# Fitting a minibinder to the cysteine loop of an HMA domain

How do you grip a patch of loops that offers small, sulfur-bearing side chains alongside charges of both signs? Cysteines suit close nonpolar packing, while charged groups need either water or a polar partner. That is the problem posed by this site on an HMA domain-containing protein from Marchantiales.

The target sequence is: MARMTMHVLTRKASRSKSRLSPLSPKRIELKVPMCCEGCEENVRGELTLLEGVKEIDIDVTTQKVIVLSHYDVHLEPCVVLNAVKKVKHRAELWRN

The starting design, a helical minibinder of 86 residues, is: SGAMRAITAKFAALYEEMDALARAGKMDQADALRQMAPLLEELKRIDPELGRLLTTQYNVMLDEGPPSPEHIAAVLRTMVKILRRQ

Here is the predicted structure of the unmutated complex.
């Protein structure tokens, strides 16, 4: 006895991306005590070791570090802060 | 401004002297730090915001422990670059 089954148009069950991502990169801002270009190089070196970093902007004059992540990476502010603290233990999240 | 150009020249001259002394192994670090302080004070009178920012860099250098001659020269070089961009 043959049974006819309606095709359920689910077609999309496995189309889902692994997650709903924001369309723009995450922006993480830190205040980092820096005195010279050597400080900047050390901070940049630690940040380049992190996965998912798209762009790094460091301004020694204003003591500000900006990290942009790729849109598909969940990069926590605390992970970025802890990386910088390896060379600058007094680094902190930027306060508005 | 004429005052900004004059103070920039003073920082640049101090950098050139301290860099030469660092490379020769002859820098008196305490003396170098004493010469930087009045230039930062003069800068604060000319441009209070920039003077405060460079004084913050100076204090960060000191907070990291006694600076080596190479570190002092590197801080001075960074300050001169910042001043020349103004």
């Amino acid at each position: 006895m043959a049974r006819m089954t309606m095709h359920v148009l689910t077609r999309k069950a496995s189309r889902s991306k692994s997650r709903l991502s924001p369309l723009s990169p995450k922006r993480i801002e830190l205040k980092v005590p820096m005195c010279c270009e050597g400080c900047e190089e050390n901070v940049r070196g630690e940040l380049t070791l992190l996965e998912g970093v798209k762009e790094i902007d460091i301004d020694v004059t204003t003591q500000k570090v900006i990290v942009l992540s790729h849109y598909d990476v969940h990069l926590e502010p605390c992970v970025v802060l802890n990386a910088v603290k390896k060379v600058k233990h007094r680094a902190e999240l930027w306060r508005n | 401004s004429g005052a900004m150009r004059a103070i920039t020249a003073k920082f640049a001259a101090l950098y050139e002297e301290m860099d030469a002394l660092a490379r020769a192994g002859k820098m008196d670090q305490a003396d170098a730090l004493r010469q930087m302080a009045p230039l930062l004070e003069e800068l604060k009178r000319i441009d209070p915001e920039l003077g405060r920012l460079l004084t913050t860099q100076y204090n960060v250098m000191l907070d990291e422990g006694p600076p080596s001659p190479e570190h002092i020269a590197a801080v001075l070089r960074t300050m001169v670059k910042i001043l020349r961009r103004q």

All structures and binding effects here are computed, and none has been measured.

The binder uses helices 3 and 4 to cover the target's loop around C35 and C36 and a second loop carrying V60 and T61. Salt bridges reach the target's E37, K88 and R90. Each step makes one or two replacements in the reference, meaning the best design so far.

## L53T and Q57Y

Hypothetically, would L53T with Q57Y leave this binder worse at gripping the target, or better? Worse, by prediction. On helix 3, the shorter T53 only grazes target T61, where leucine packs. Y57 still lies against target C35 and V60, but trades glutamine's hydrogen bond to the C35 backbone for bonds to the V60 and T61 backbones. Binder M61, T78 and K81 each lose a contact too, suggesting a wider disturbance.

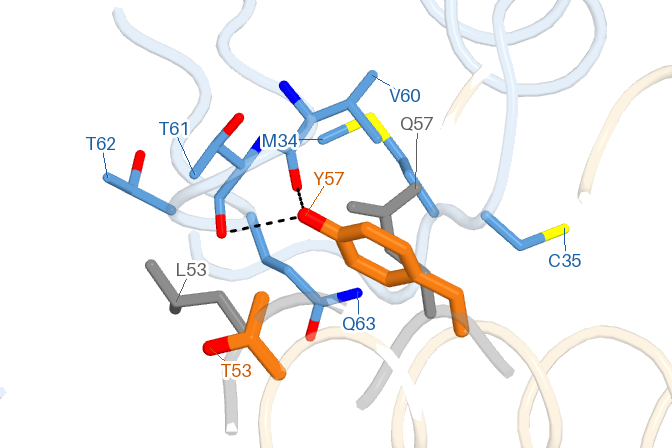
Q57Y and L53T near target C35, V60 and T61, with old side chains gray, new ones orange and target residues blue. Here and below, any dashes link polar atoms that lie close in one sampled model; the text follows the consensus of the predictions, so the two can differ.

## V75S

Does the V75S variant outperform the reference? No, it is predicted to underperform badly. V75, on helix 4, rests against target C35, and with serine there is no reliable bound arrangement. A smaller, polar side chain probably cannot supply the same nonpolar cover.

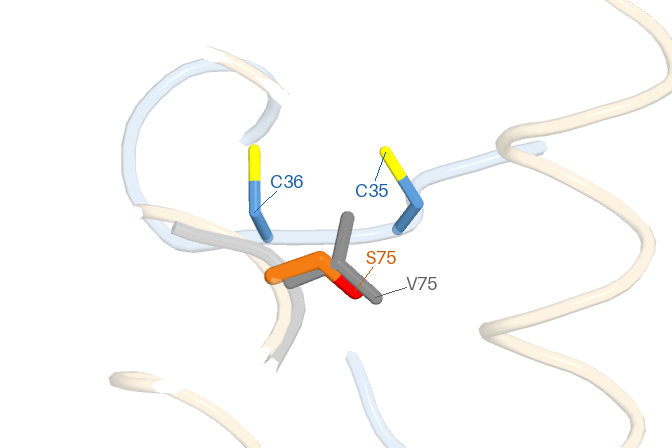
V75S beside target C35 and C36.

## L53F and I82L

Is the L53F and I82L variant worth synthesizing for tighter binding? No, it is expected to bind far worse. L53 on helix 3 and I82 on helix 4 both lean on target T61, and the variant cannot be placed with confidence. Both replacements remain hydrophobic, so the trouble may be size or shape.

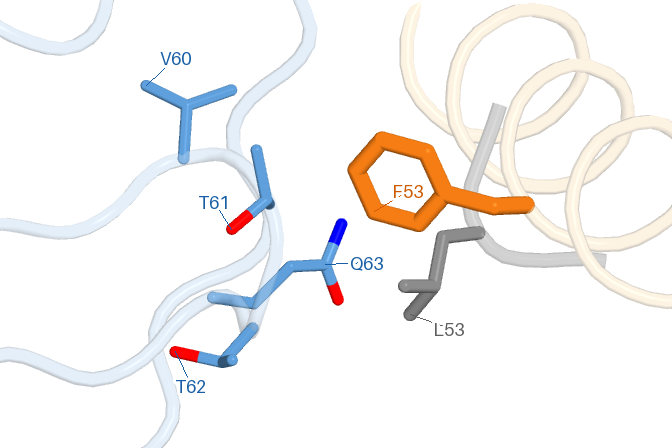
L53F near target V60, T61, T62 and Q63.

## P38E and H71K

Should P38E with H71K be avoided? No, the pair boosts predicted binding and joins the reference. Position 38, on helix 2, makes no lasting target contact with either side chain. On helix 4, K71 meets target C35 as histidine does. Glutamate generally suits a helix better than proline, but the contacts don't explain the gain, and neither replacement can claim it alone.

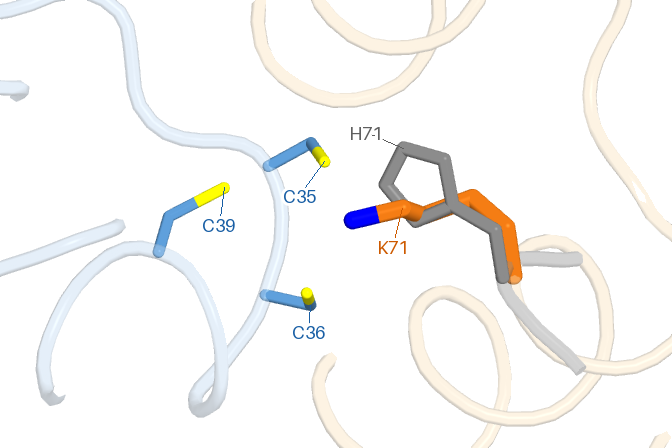
H71K beside target C35, C36 and C39.

## L53Q and A74M

Hypothetically, would L53Q with A74M help or hurt? It helps modelled binding, and both replacements are carried forward. Q53 keeps leucine's contact with target T61, while M74, on helix 4, takes over alanine's contact with target C36. The longer methionine may cover that cysteine more fully, though the glutamine could also be responsible.

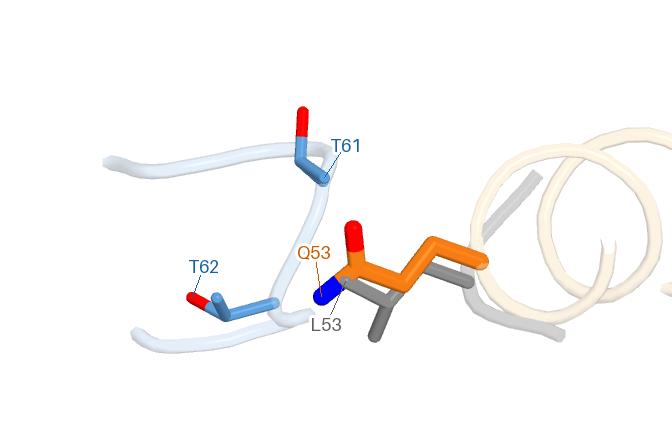
L53Q next to target T61 and T62.

## Q57L and V60I

Does Q57L with V60I beat the reference? No, they are predicted to perform alike, so the reference stays. L57 gives up the hydrogen bond to the target's C35 backbone but still touches target C35 and V60. Binder I60, also on helix 3, covers target P33, M34 and C35 as valine does. The hydrogen bond may be dispensable, unless the two replacements offset each other.

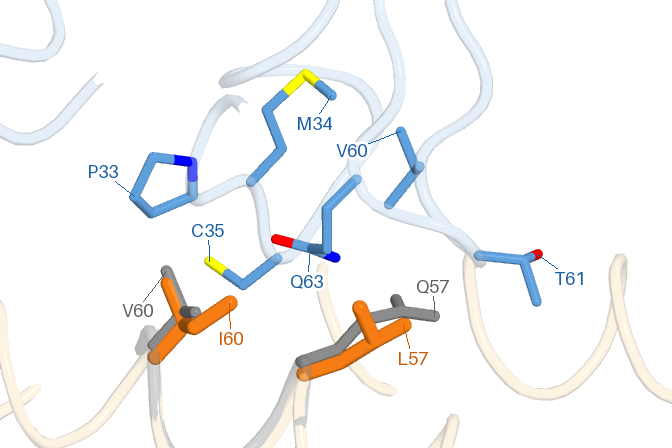
Q57L and V60I facing target P33, M34, C35 and V60.

## Q53L and V75A

Is Q53L with V75A worth making for a tighter grip? No, computed binding is far worse. Restoring leucine at 53 preserves the contact with target T61. However, A75 hardly reaches target C35 and C36, both of which valine contacts in this reference, and binder Q57 loses its hydrogen bond to C35. Alanine may be too short for the space.

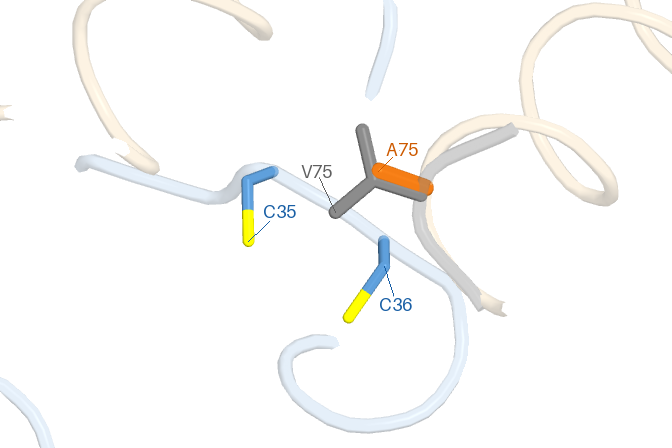
V75A opposite target C35 and C36.

## Q53T and V75M

Should Q53T with V75M be avoided? Yes, predicted binding drops sharply. T53 still sits against target T61. M75 keeps target C35 but loses C36, and binder T56 comes away from target Q63. A long, flexible side chain may fit position 75 less neatly than compact valine, although this pair cannot isolate that effect.

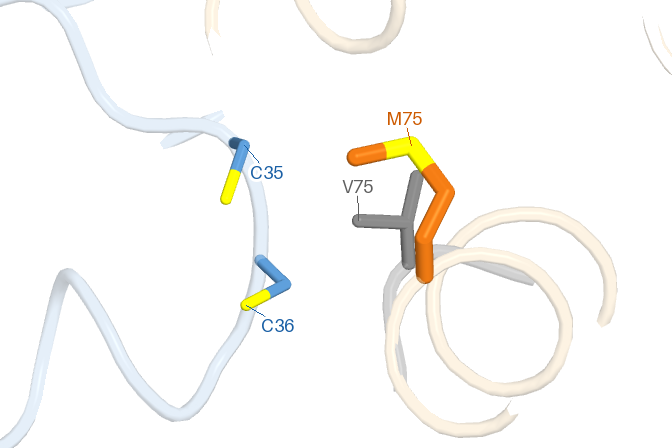
V75M alongside target C35 and C36.

## Q29K

Would Q29K loosen this binder's hold on the target or tighten it? Neither, according to the prediction, and it is not kept. Position 29 lies on helix 2, where neither glutamine nor lysine holds a contact with the target. The added charge apparently has nothing to engage across the interface.

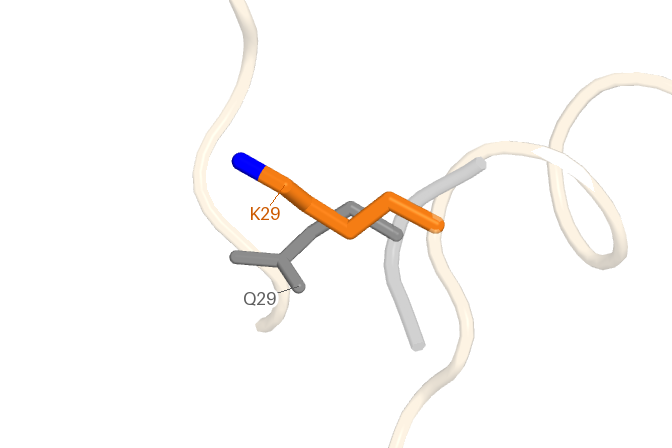
Q29K, with no target residue close enough to show.

## Q53S and V75L

Does the Q53S and V75L variant outperform the reference? No, its modelled binding falls far short. S53 exchanges packing against target T61 for a hydrogen bond to its backbone. L75 only brushes target C35 and C36, despite being larger than valine. Leucine branches one carbon farther from the backbone, which may put its bulk in a less useful place.

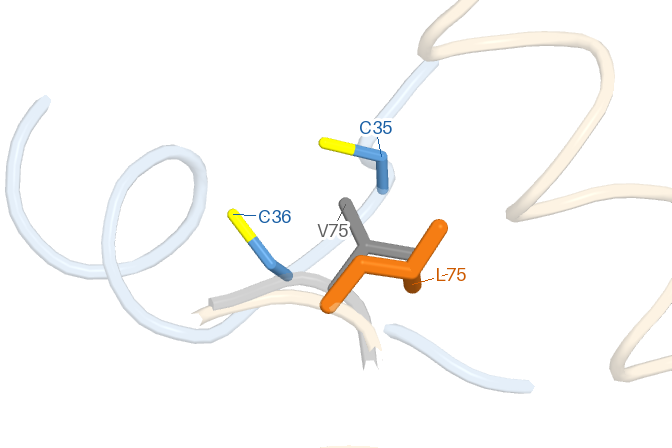
V75L near target C35 and C36.

## K71L and V75D

Is K71L with V75D worth synthesizing if the goal is affinity? No, it is expected to bind much more weakly. In the reference, K71 now only skims target C35, C36 and C39, while V75 nestles against the first two. The variant yields no trustworthy complex. Burying aspartate's charge against the cysteines is a plausible cause, though L71 may contribute.

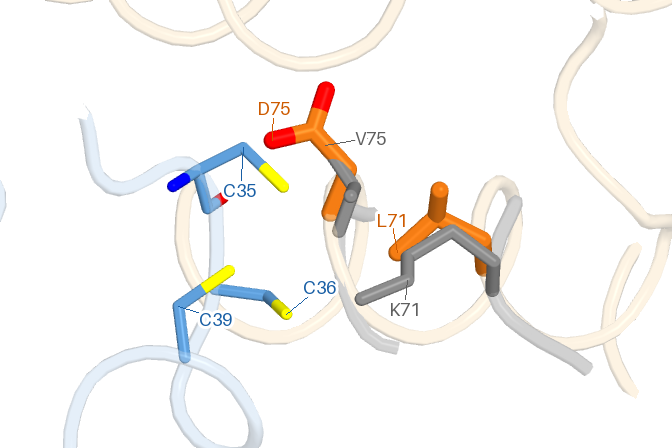
K71L and V75D by target C35, C36 and C39.

## E64Y and K81L

Should E64Y with K81L be avoided? Yes, computed binding falls steeply. E64 on helix 3 forms a salt bridge with target K88, and K81 on helix 4 both lies along target E37 and pairs with its charge. Neither replacement can form a salt bridge, which may explain the loss, but the variant's placement is too uncertain to read new contacts.

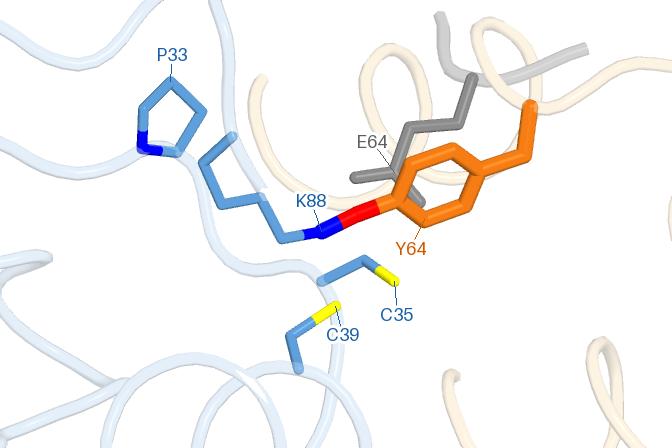
E64Y with target P33, C35, C39 and K88.

## V75L and K81H

Hypothetically, would V75L with K81H strengthen or weaken binding? It is predicted to weaken it greatly. Again, L75 makes only glancing contact with target C35 and C36. H81 offers target E37 a hydrogen bond in place of lysine's packing and salt bridge. Either change could be costly.

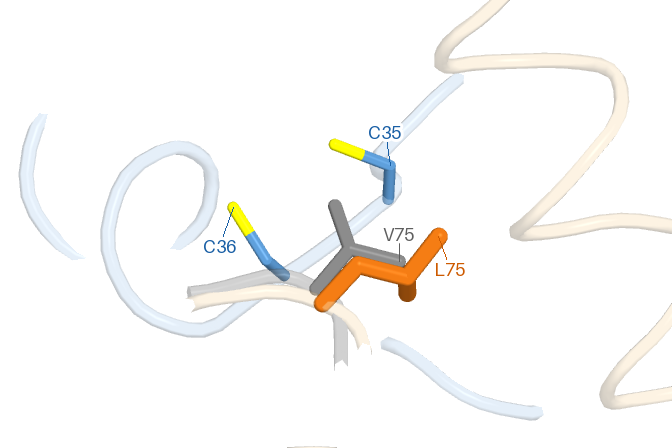
V75L facing target C35 and C36.

## T78V and K81Y

Does T78V with K81Y outdo the reference? No, it does far worse in the prediction, with no dependable binding geometry. T78, on helix 4, touches target C36 and hydrogen-bonds to the backbone of target E37. Valine has a similar shape but no hydroxyl, and tyrosine lacks K81's charge. Together they probably strip away two polar holds on E37.

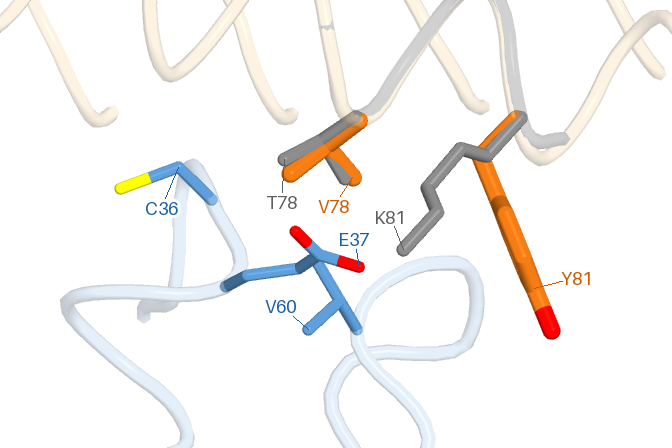
K81Y and T78V near target C36, E37 and V60, with the variant laid onto the earlier design's pose.

## A37R

Is the A37R variant worth making for tighter binding? No, it is expected to bind far worse. Binder position 37 is on helix 2, and neither alanine nor arginine has a persistent target contact, so the contacts offer no explanation. One possibility is that the large, charged side chain disturbs the binder's own fold.

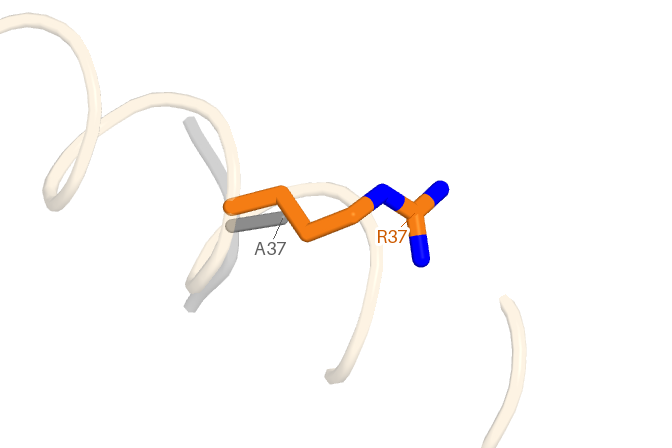
A37R, with no target residue near enough to draw.

## Q57M

Should Q57M be avoided? No, it improves predicted binding and enters the reference. Methionine keeps glutamine's packing against target C35 and V60 while giving up the hydrogen bond to the C35 backbone. A flexible, nonpolar chain may settle well between the two loops. The earlier leucine and tyrosine variants bring no gain, hinting that shape matters too, but each carries a second replacement.

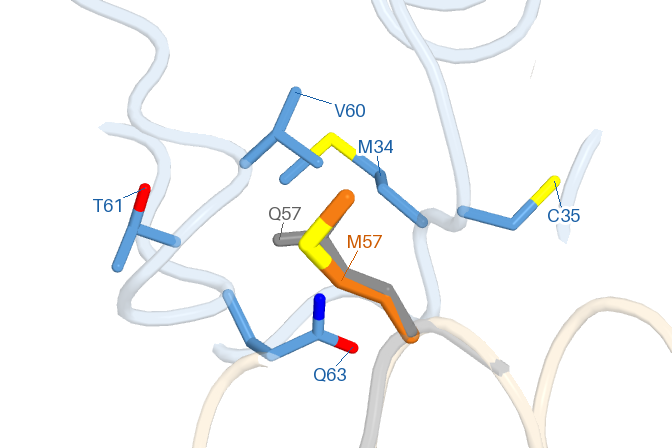
Q57M among target M34, C35, V60, T61 and Q63.

## M61I and V75L

Would M61I with V75L leave the binder worse at holding the target, or better? Much worse, as modelled. Position 61 on helix 3 and position 75 on helix 4 both contact target C35 before and after, so no lost contact accounts for the result. Altered branching may spoil the finer fit.

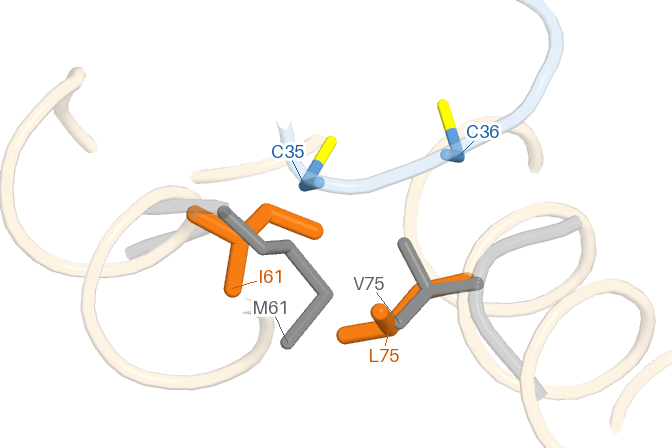
V75L and M61I around target C35 and C36.

## The resulting design

The best design overall carries P38E, L53Q, Q57M, H71K and A74M. It is predicted to bind far better than the starting design, and its interface is modelled with confidence.

Its sequence is: SGAMRAITAKFAALYEEMDALARAGKMDQADALRQMAELLEELKRIDPELGRQLTTMYNVMLDEGPPSPEKIAMVLRTMVKILRRQ

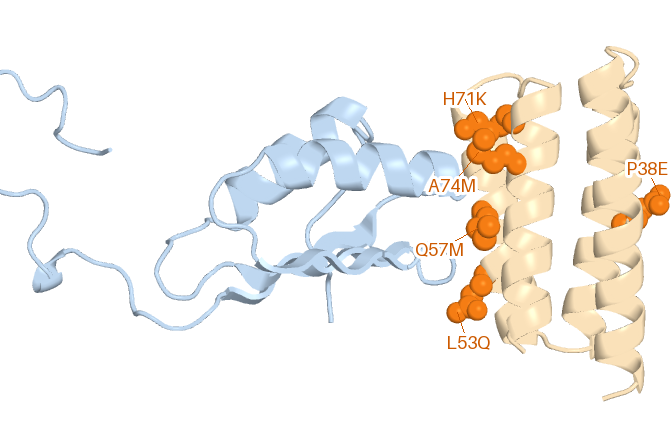
The whole final complex, with the target pale blue, the binder pale orange and side chains that differ from the start as orange spheres.

## What this target wants

The predictions favor closely fitted nonpolar cover for the cysteine loop. Binder M57, V60, M61 and V75 gather around target C35, while M74 and T78 meet C36. Methionine at 57 is the only replacement with a predicted gain when tried alone. Position 75 appears to need valine: serine by itself is very costly, as is every pair containing alanine, methionine, leucine or aspartate there.

Around that core, the favored design matches charges, with binder D63 against target R90, E64 against K88, and R77 and K81 against E37. Binder T78 adds a hydrogen bond to the E37 backbone, Q53 and I82 rest on target T61, and T56 meets target Q63. Binder E38 with K71, and Q53 with M74, are supported only as pairs.

The predictions argue against reshaping V75, against the paired replacements that remove salt bridges or the T78 hydroxyl, and against combining F53 with L82. They also disfavor arginine at binder position 37, a reminder that a residue can matter without touching the target.